The starting design was a helical minibinder of 66 residues, set against a metal-dependent hydrolase from Chloroflexota.

Target sequence: MQSRAESIAAIRALPAQLREKVAGLTSEQLTAAYNAPEWTIAQNIHHLADTHMVCIRRFKLILTSPSFQFTGYDVNAIAEMPDAKDADIEYSLQILAGLHARWAILLENLSEDDWAKTGIASSPDRPDYSLEDLARLYARHGLNHLQQIQEVLDAMPA

Starting binder: MTEYEILRRLLEEARAELASASGEEAERLRRIIELAEDILGADALQMDSPPHRRWQLRRLRKARAQ

Predicted structure:
């Protein structure tokens, strides 16, 4: 099971790992659907920026509101928007760098009581999730998208 | 039985089996637990996407294969 410290380290490291993985790729390589029906490399990166800004906001809402309820959003529809398909990934990499740096500072300074705070699940038949649960889930979310990007790279023509 | 209920049952069974597992079997069970938790978490947080869910399910099936 991934520890709290491992989750924080993965969250801190993700933006640099993304930059390294996509270094030197052309606009065509970033936007071509080499691994269809899976997302392009650009979609993966923009999706991470879009979802992690929501995540960090959720962390702060849980910390400041004892009755915060998660609200849903359609990540697949968002990934099809023009900006989420665009070859210019630099804006999303910059968003992630800023978000993840501040996120790591927040996480490193939470008390044990803070880590135990929960958001209310969007459906009453689902469990509530603590900040510790969210940190584990989102650390793996980032690592899973690094792997999905690698699978697109592996599917590129030689 | 819904996909959610199937994954919850799998998670409960894998956690129970992990209590008496060691070595490579324990590592496999931990991977199954993590993958099931990720799918259930995406559902609970309403951040599902069909491509990501498909990717996770594929990896879960691979981890369960012996």
């Amino acid at each position: 099971m991934q520890s709290r410290a491992e989750s924080i380290a993965a969250i801190r490291a993700l933006p640099a790992q993304l930059r390294e993985k996509v270094a030197g790729l052309t606009s065509e390589q970033l936007t071509a659907a080499y691994n269809a029906p899976e997302w392009t490399i650009a979609q993966n990166i923009h999706h991470l920026a879009d979802t992690h800004m929501v995540c960090i906001r959720r962390f702060k809402l849980i910390l400041t509101s004892p009755s915060f309820q998660f609200t849903g959003y359609d990540v697949n529809a968002i990934a099809e928007m023009p900006d989420a398909k665009d070859a210019d990934i630099e804006y999303s990499l910059q968003i992630l760098a800023g978000l993840h740096a501040r996120w790591a500072i927040l996480l490193e300074n939470l008390s044990e009581d803070d880590w135990a705070k929960t958001g209310i699940a969007s459906s009453p038949d689902r469990p509530d999730y603590s900040l510790e649960d969210l940190a584990r889930l989102y650390a793996r979310h980032g690592l899973n998208h690094l792997q999905q990007i690698q699978e697109v790279l592996d599917a590129m023509p030689a | 039985m819904t996909e959610y209920e199937i994954l919850r049952r799998l998670l409960e069974e894998a956690r129970a089996e992990l209590a008496s597992a060691s070595g490579e079997e324990a590592e496999r069970l931990r991977r199954i637990i993590e993958l099931a938790e990720d799918i259930l978490g995406a559902d609970a947080l309403q951040m599902d996407s069909p491509p990501h869910r498909r990717w996770q399910l594929r990896r879960l099936r691979k981890a369960r294969a012996q």

The binder met the target mainly through its second and third helices and the loop between them. On helix 2, acidic residues paired with the target's R126, R136 and R140, while L45 rested on the target's F70 and L134. The loop laid M47 against the target's Y138 and H141, and helix 3 set W55 along the target helix bearing N144 to E151.

All structures and binding outcomes here are computational estimates, and none was measured. Each variant was made from and compared with the incumbent, the best design so far, and its mutations were kept only if it took over. Mutated positions are always the binder's, and the residues they touch are the target's.

The first variant changed A to R at position 44, where alanine lay against target Y129. Predicted binding was essentially unchanged, so alanine stayed. The arginine formed backbone hydrogen bonds with the target and a salt bridge with D128, but its closeness to the positive R126 may have cancelled those gains.

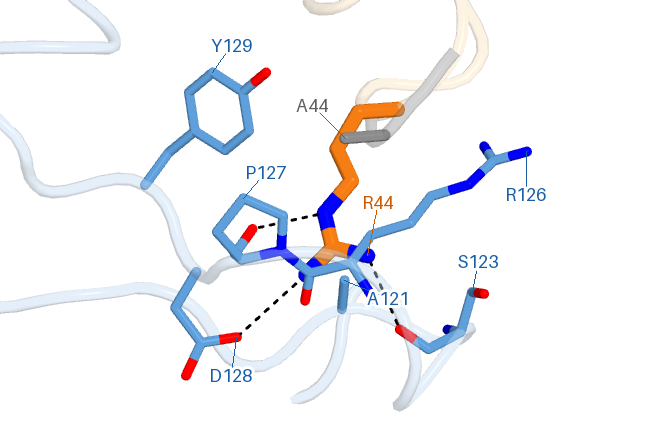
A to R at position 44 near target R126, D128 and Y129, with the old side chain gray, the new one orange and target residues blue. Here and below, any dashes link polar atoms that lie close in one sampled model; some don't hold up in repeat predictions, and the text doesn't count them.

Next came D to E at position 38, L to N at 45 and D to F at 48. D38 had engaged target R140 and N144, L45 had covered F70 and L134, and D48 had only grazed V75. The variant underperformed in silico. It could not be placed reliably on the target, leaving the cause unclear.

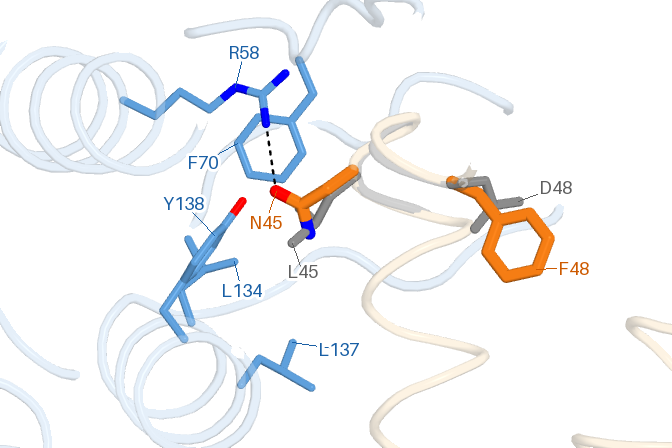
L to N at position 45 and D to F at 48, with target R58, F70 and L134.

M to K at position 47 replaced the loop residue lying on target Y138 and H141. This was predicted to weaken binding. No dependable pose emerged, though a charge would plausibly be costly against those rings.

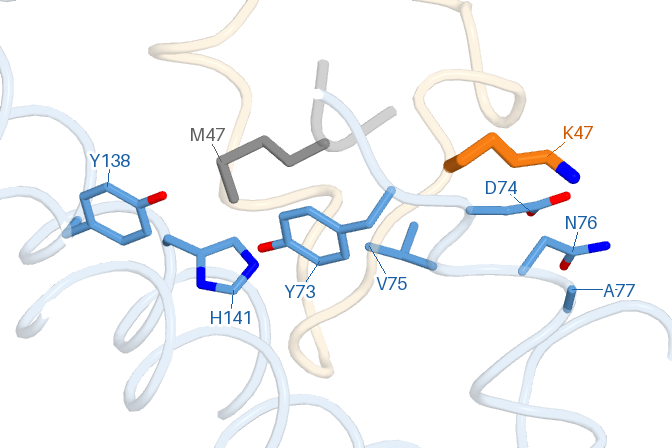
M to K at position 47, laid onto the earlier pose, near target Y138 and H141.

Another variant combined E to D at position 34, A to D at 44 and D to E at 48, whose original residues touched target R140, Y129 and, faintly, V75, respectively. The modelled interface improved, making this the incumbent. D34 formed a salt bridge with R140, while D44 paired with R126 and hydrogen-bonded to Y129. E48 hydrogen-bonded to a cluster of target histidines, H47, H141 and H145. Carboxylates suit both arginines and hydrogen-bond donors, so any of these mutations could have helped.

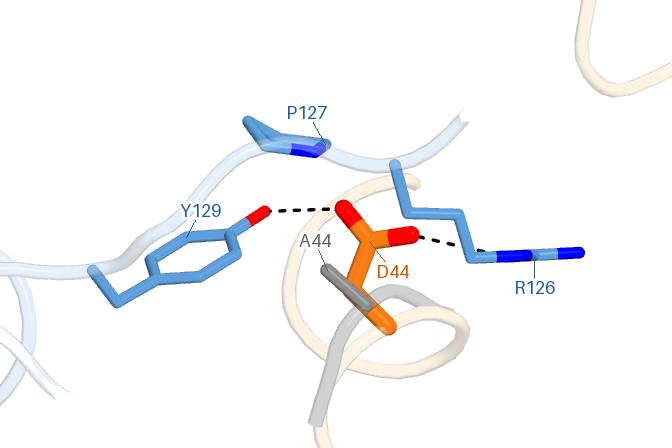
A to D at position 44, with target R126, P127 and Y129.

D to F at position 34, D to S at 43 and E to R at 48 then replaced acids facing target R140, R126 and the histidine cluster. The modelled interaction got much weaker. There was no trustworthy pose, but lost charge complementarity was a likely cause.

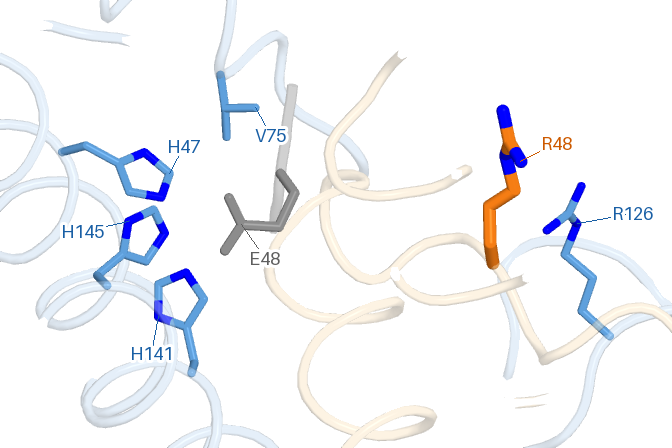
E to R at position 48, laid onto the earlier pose, near target H47, H141 and H145.

D to W at position 34 came with L to I at 40. The aspartate had paired with target R140, and the leucine had brushed Y129. Together the mutations were predicted to be harmful. I40 remained peripheral, and W34 lay against R140 without a salt bridge, while binder E37 lost its own with R136. Bulk apparently could not substitute for charge pairing.

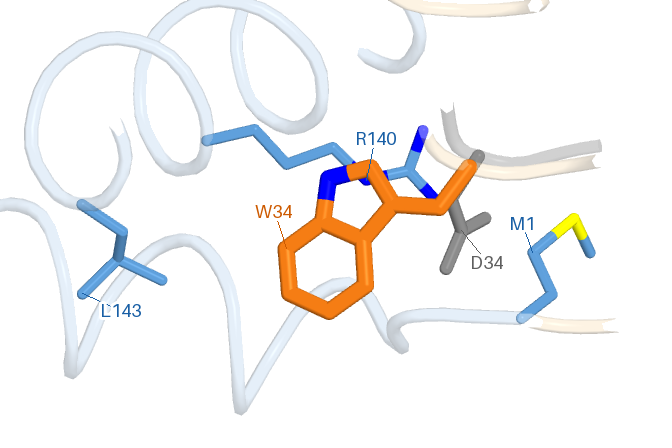
D to W at position 34, with target M1, R140 and L143.

E to S at position 48 and W to Y at 55 altered the histidine contact and the ring spanning target N144, Q147, Q148 and E151. The modelled interface deteriorated. Serine merely skimmed V75 and tyrosine touched only E151, suggesting that both lacked the reach of their predecessors.

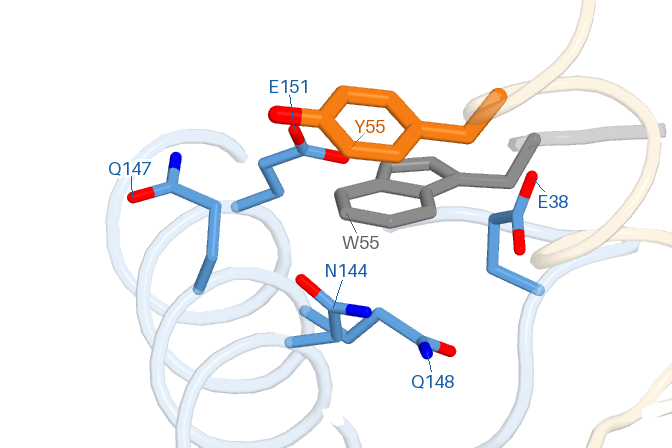
W to Y at position 55, with target N144, Q147, Q148 and E151.

The next pair was E to I at position 37, which had bridged target R136 and R140, and M to Q at 47, which had rested on Y138 and H141. It underperformed badly in silico. I37 touched Y129 instead, and Q47 made little contact. Losing the salt bridges, the packing on those rings, or both probably accounted for the drop.

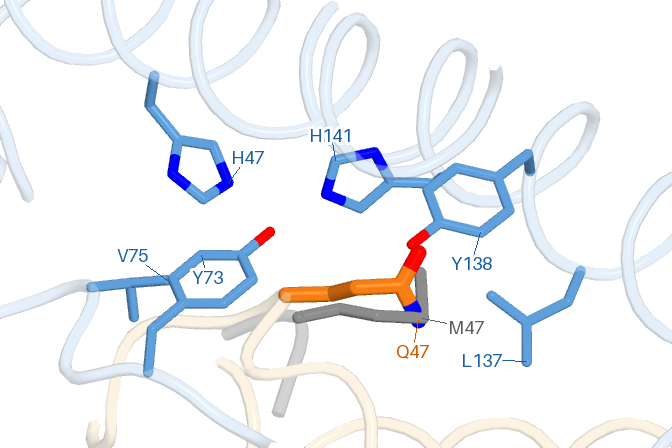
M to Q at position 47, with target H47, V75, Y138 and H141.

R to E at position 8 changed a helix 1 residue touching target P127, and L to I at 45 changed the one nestled among F70, Y129 and L134. Binding was predicted to weaken sharply. The binder shifted, with E8 pairing with R126 and I45 moving onto Y138. Isoleucine branches closer to the backbone and may have fitted leucine's niche poorly, although the charge reversal could also have moved the binder.

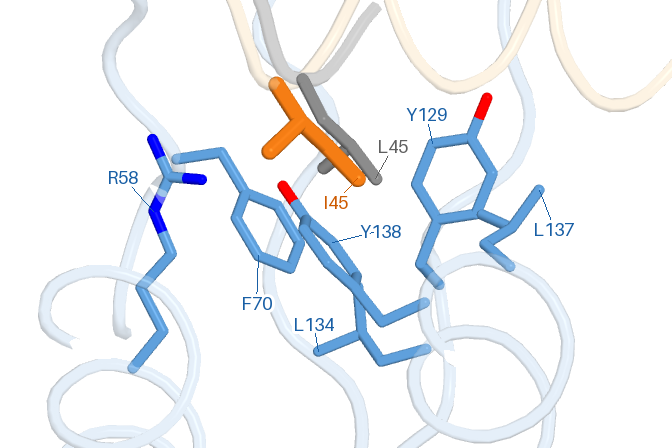
L to I at position 45, with target F70, Y129, L134 and Y138.

R to I at position 54 replaced a helix 3 residue that scarcely reached target P37. The modelled interaction got weaker. Isoleucine found no stable partner, and so small a change in contacts did not explain the result.

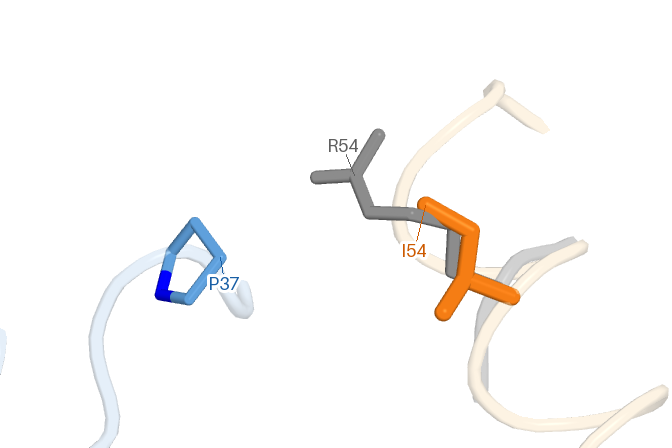
R to I at position 54, beside target P37.

At the start of helix 3, P to D at position 50 replaced a proline resting on target N76. The mutation was predicted to strengthen binding and joined the incumbent. D50 hydrogen-bonded to N76 through both backbone and side chain. Proline has neither a backbone NH nor a polar side chain, which probably explained the gain.

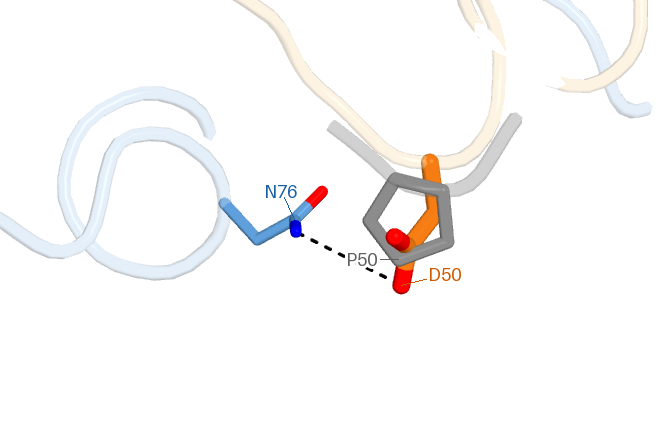
P to D at position 50, beside target N76.

D to S at position 34 and L to Q at 45 exchanged a partner of target R140 and the leucine among F70, Y129 and L134. The modelled interface deteriorated greatly, and no reliable pose was found. A polar amide would be expected to suit that oily patch poorly, though its effect was not separated from the loss of the acid.

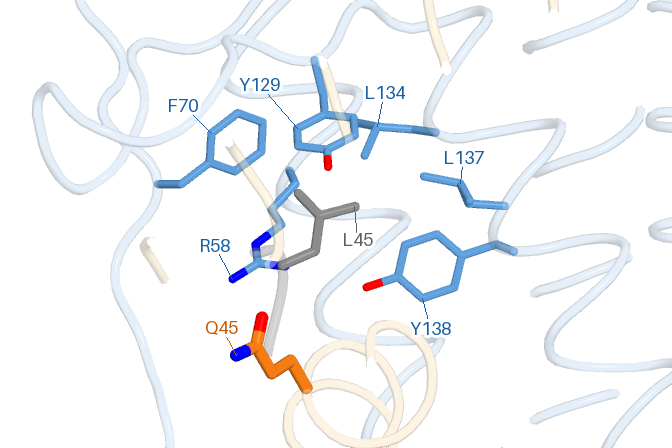
L to Q at position 45, laid onto the earlier pose, near target F70, Y129 and L134.

Q to G at position 46 was paired with P to V at 51. The glutamine had touched target G72 and Y73, and the proline had touched E38. This variant outperformed the incumbent in silico and replaced it. G46 made little contact and V51 stayed on E38, while binder E48 gained packing on H141, as did W55 on E38 and Q148. A freer backbone may have let these neighbours settle.

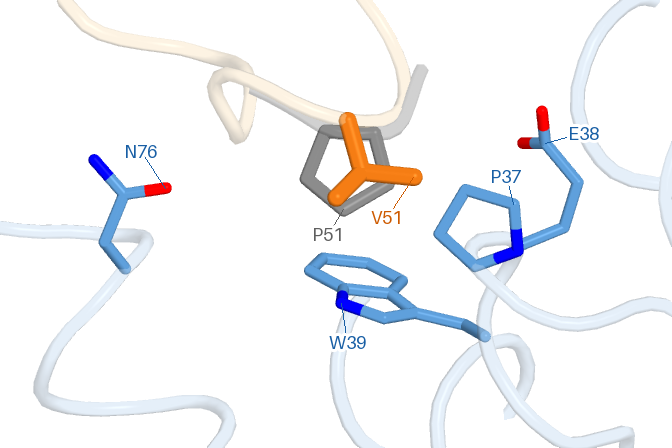
P to V at position 51, with target P37, E38 and W39.

E to P at position 48 and V to L at 51 followed, changing the contacts with the target's histidines and E38. They were predicted to be very harmful. Although L51 spread across P37, E38 and W39, P48 left the histidines and binder M47 came off Y138 and H141. Proline may have distorted the loop as well as removing its acid.

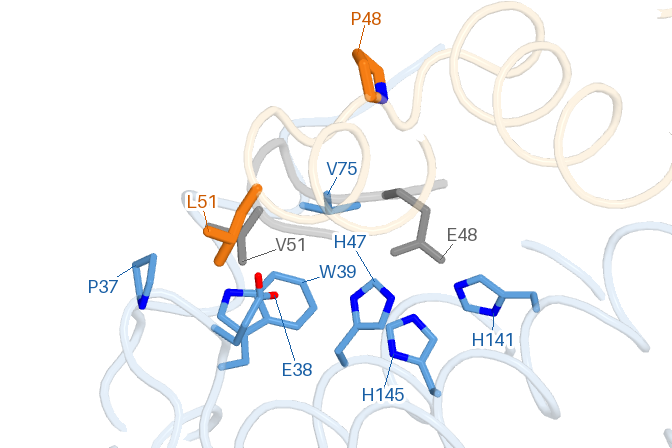
V to L at position 51 and E to P at 48, with target E38, W39, H47, H141 and H145.

E to T at position 37, E to R at 48 and S to G at 49 replaced the partners of target R136 and R140, the histidines, and W39, respectively. Predicted binding weakened. T37 and G49 hardly met the target, and R48 made backbone hydrogen bonds to Y73 and V75, which seemingly could not repay the lost side-chain contacts.

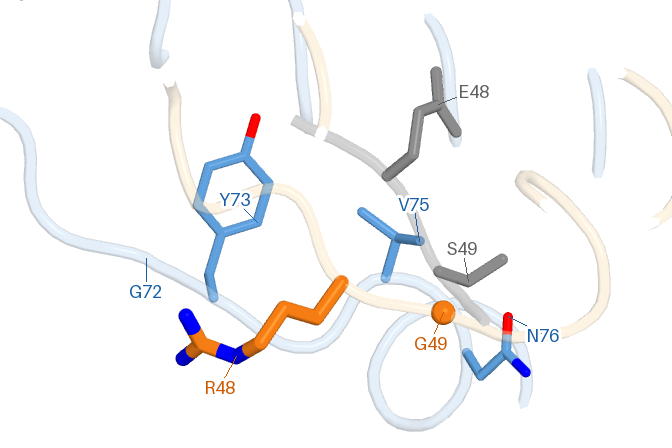
E to R at position 48 and S to G at 49, with the old binder laid onto the new pose, near target Y73, V75 and N76.

M to Y at position 47 and E to D at 48 changed the residues on target Y138 and H141 and at the histidine cluster. The modelled interaction got stronger, and both mutations were carried forward. Y47 kept methionine's partners, perhaps fitting their rings better, and D48 kept the histidine hydrogen bonds. Aspartate had lacked those bonds in the starting design, so its value apparently depended on its surroundings.

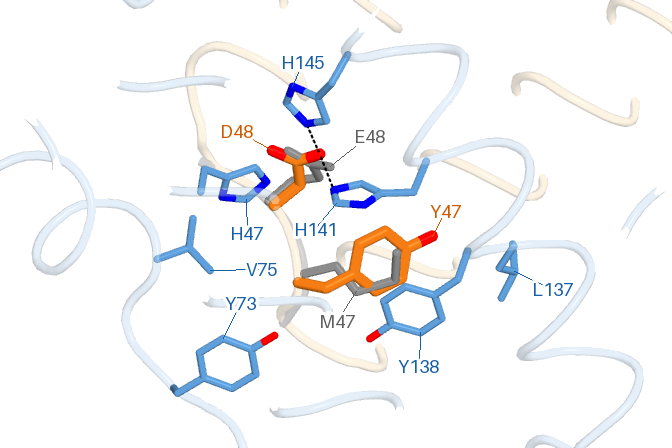
M to Y at position 47 and E to D at 48, with target H47, Y138, H141 and H145.

D to Q at position 34 and V to K at 51 revisited the contacts with target R140 and E38. The pair was predicted to be harmless but no better, so the incumbent stood. Q34 hydrogen-bonded to R140 and K51 to the backbone of P37, possibly offsetting the lost charge pairing.

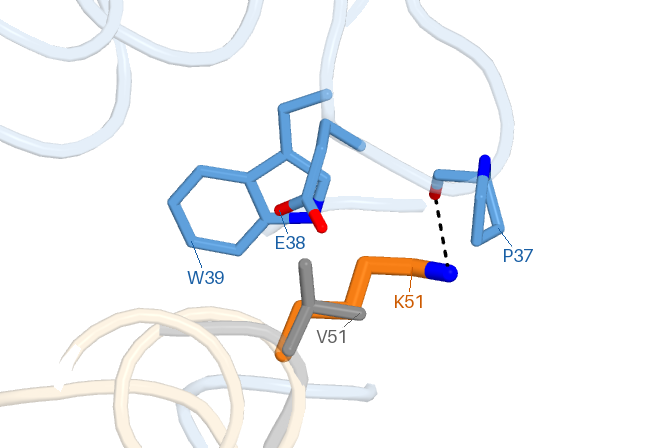
V to K at position 51, with target P37, E38 and W39.

L to Q at position 40 and R to Q at 59 replaced a leucine just touching target Y129 and an arginine hydrogen-bonded to N144. In silico, the variant underperformed by a wide margin. Both glutamines made only glancing contact, and binder R8 and I33 lost their packing on the target. The missing hydrogen bond may have mattered, but the contacts did not fully explain so large a fall.

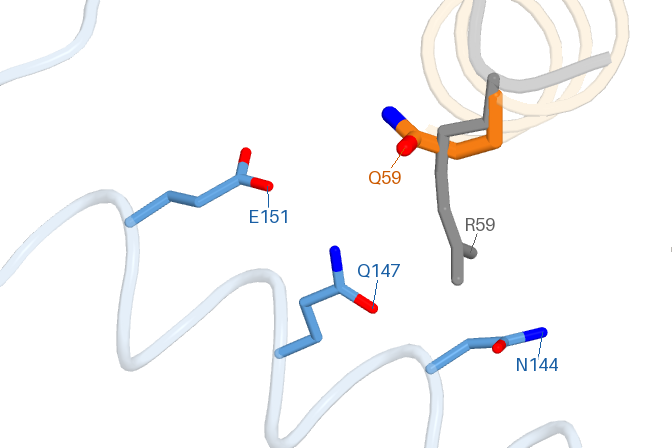
R to Q at position 59, with target N144, Q147 and E151.

D to I at position 38 and Y to T at 47 exchanged the acid bonded to target R140 and N144 and the ring on Y138 and H141. This was predicted to weaken binding greatly. I38 kept its neighbours without the polar bonds, and T47 touched Y73 instead, probably being too short to fill tyrosine's place.

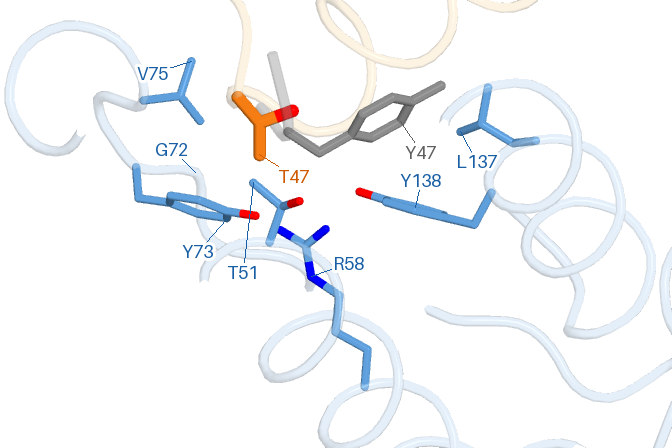
Y to T at position 47, with target Y73, V75 and Y138.

The best design was therefore the incumbent formed by M to Y at position 47 and E to D at 48. It differed from the start by D34, D44, G46, Y47, D50 and V51, with position 48 back at aspartate. Its interface was modelled with confidence, and it far outperformed the starting design in silico.

Final binder: MTEYEILRRLLEEARAELASASGEEAERLRRIIDLAEDILGADDLGYDSDVHRRWQLRRLRKARAQ

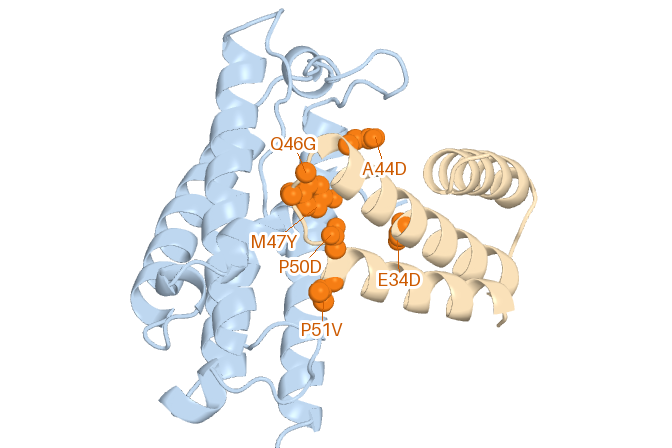
The final complex, with the target pale blue, the binder pale orange and side chains that differ from the start as orange spheres.

Against this target, the predictions favor an acidic face on binder helix 2, with positions 34, 37 and 38 facing the target's R136 and R140 patch, and aspartate at 44 meeting R126 and Y129. They favor leucine at 45 for the patch around F70 and L134, a large, mostly nonpolar side chain such as tyrosine or methionine at 47, and a carboxylate at 48 for the histidine cluster. On helix 3, the preferred arrangement has aspartate at 50 for N76, tryptophan at 55 along N144 to E151, and arginines at 54 and 59. Glycine at 46 and valine at 51 were favored as a pair.

The predictions argue against replacing the helix 2 acids with hydrophobic residues, substituting the leucine at 45, putting lysine, glutamine or threonine at 47, or removing the acid at 48. Most of these preferences came from combined mutations, so the overall pattern is better supported than the share of any one position.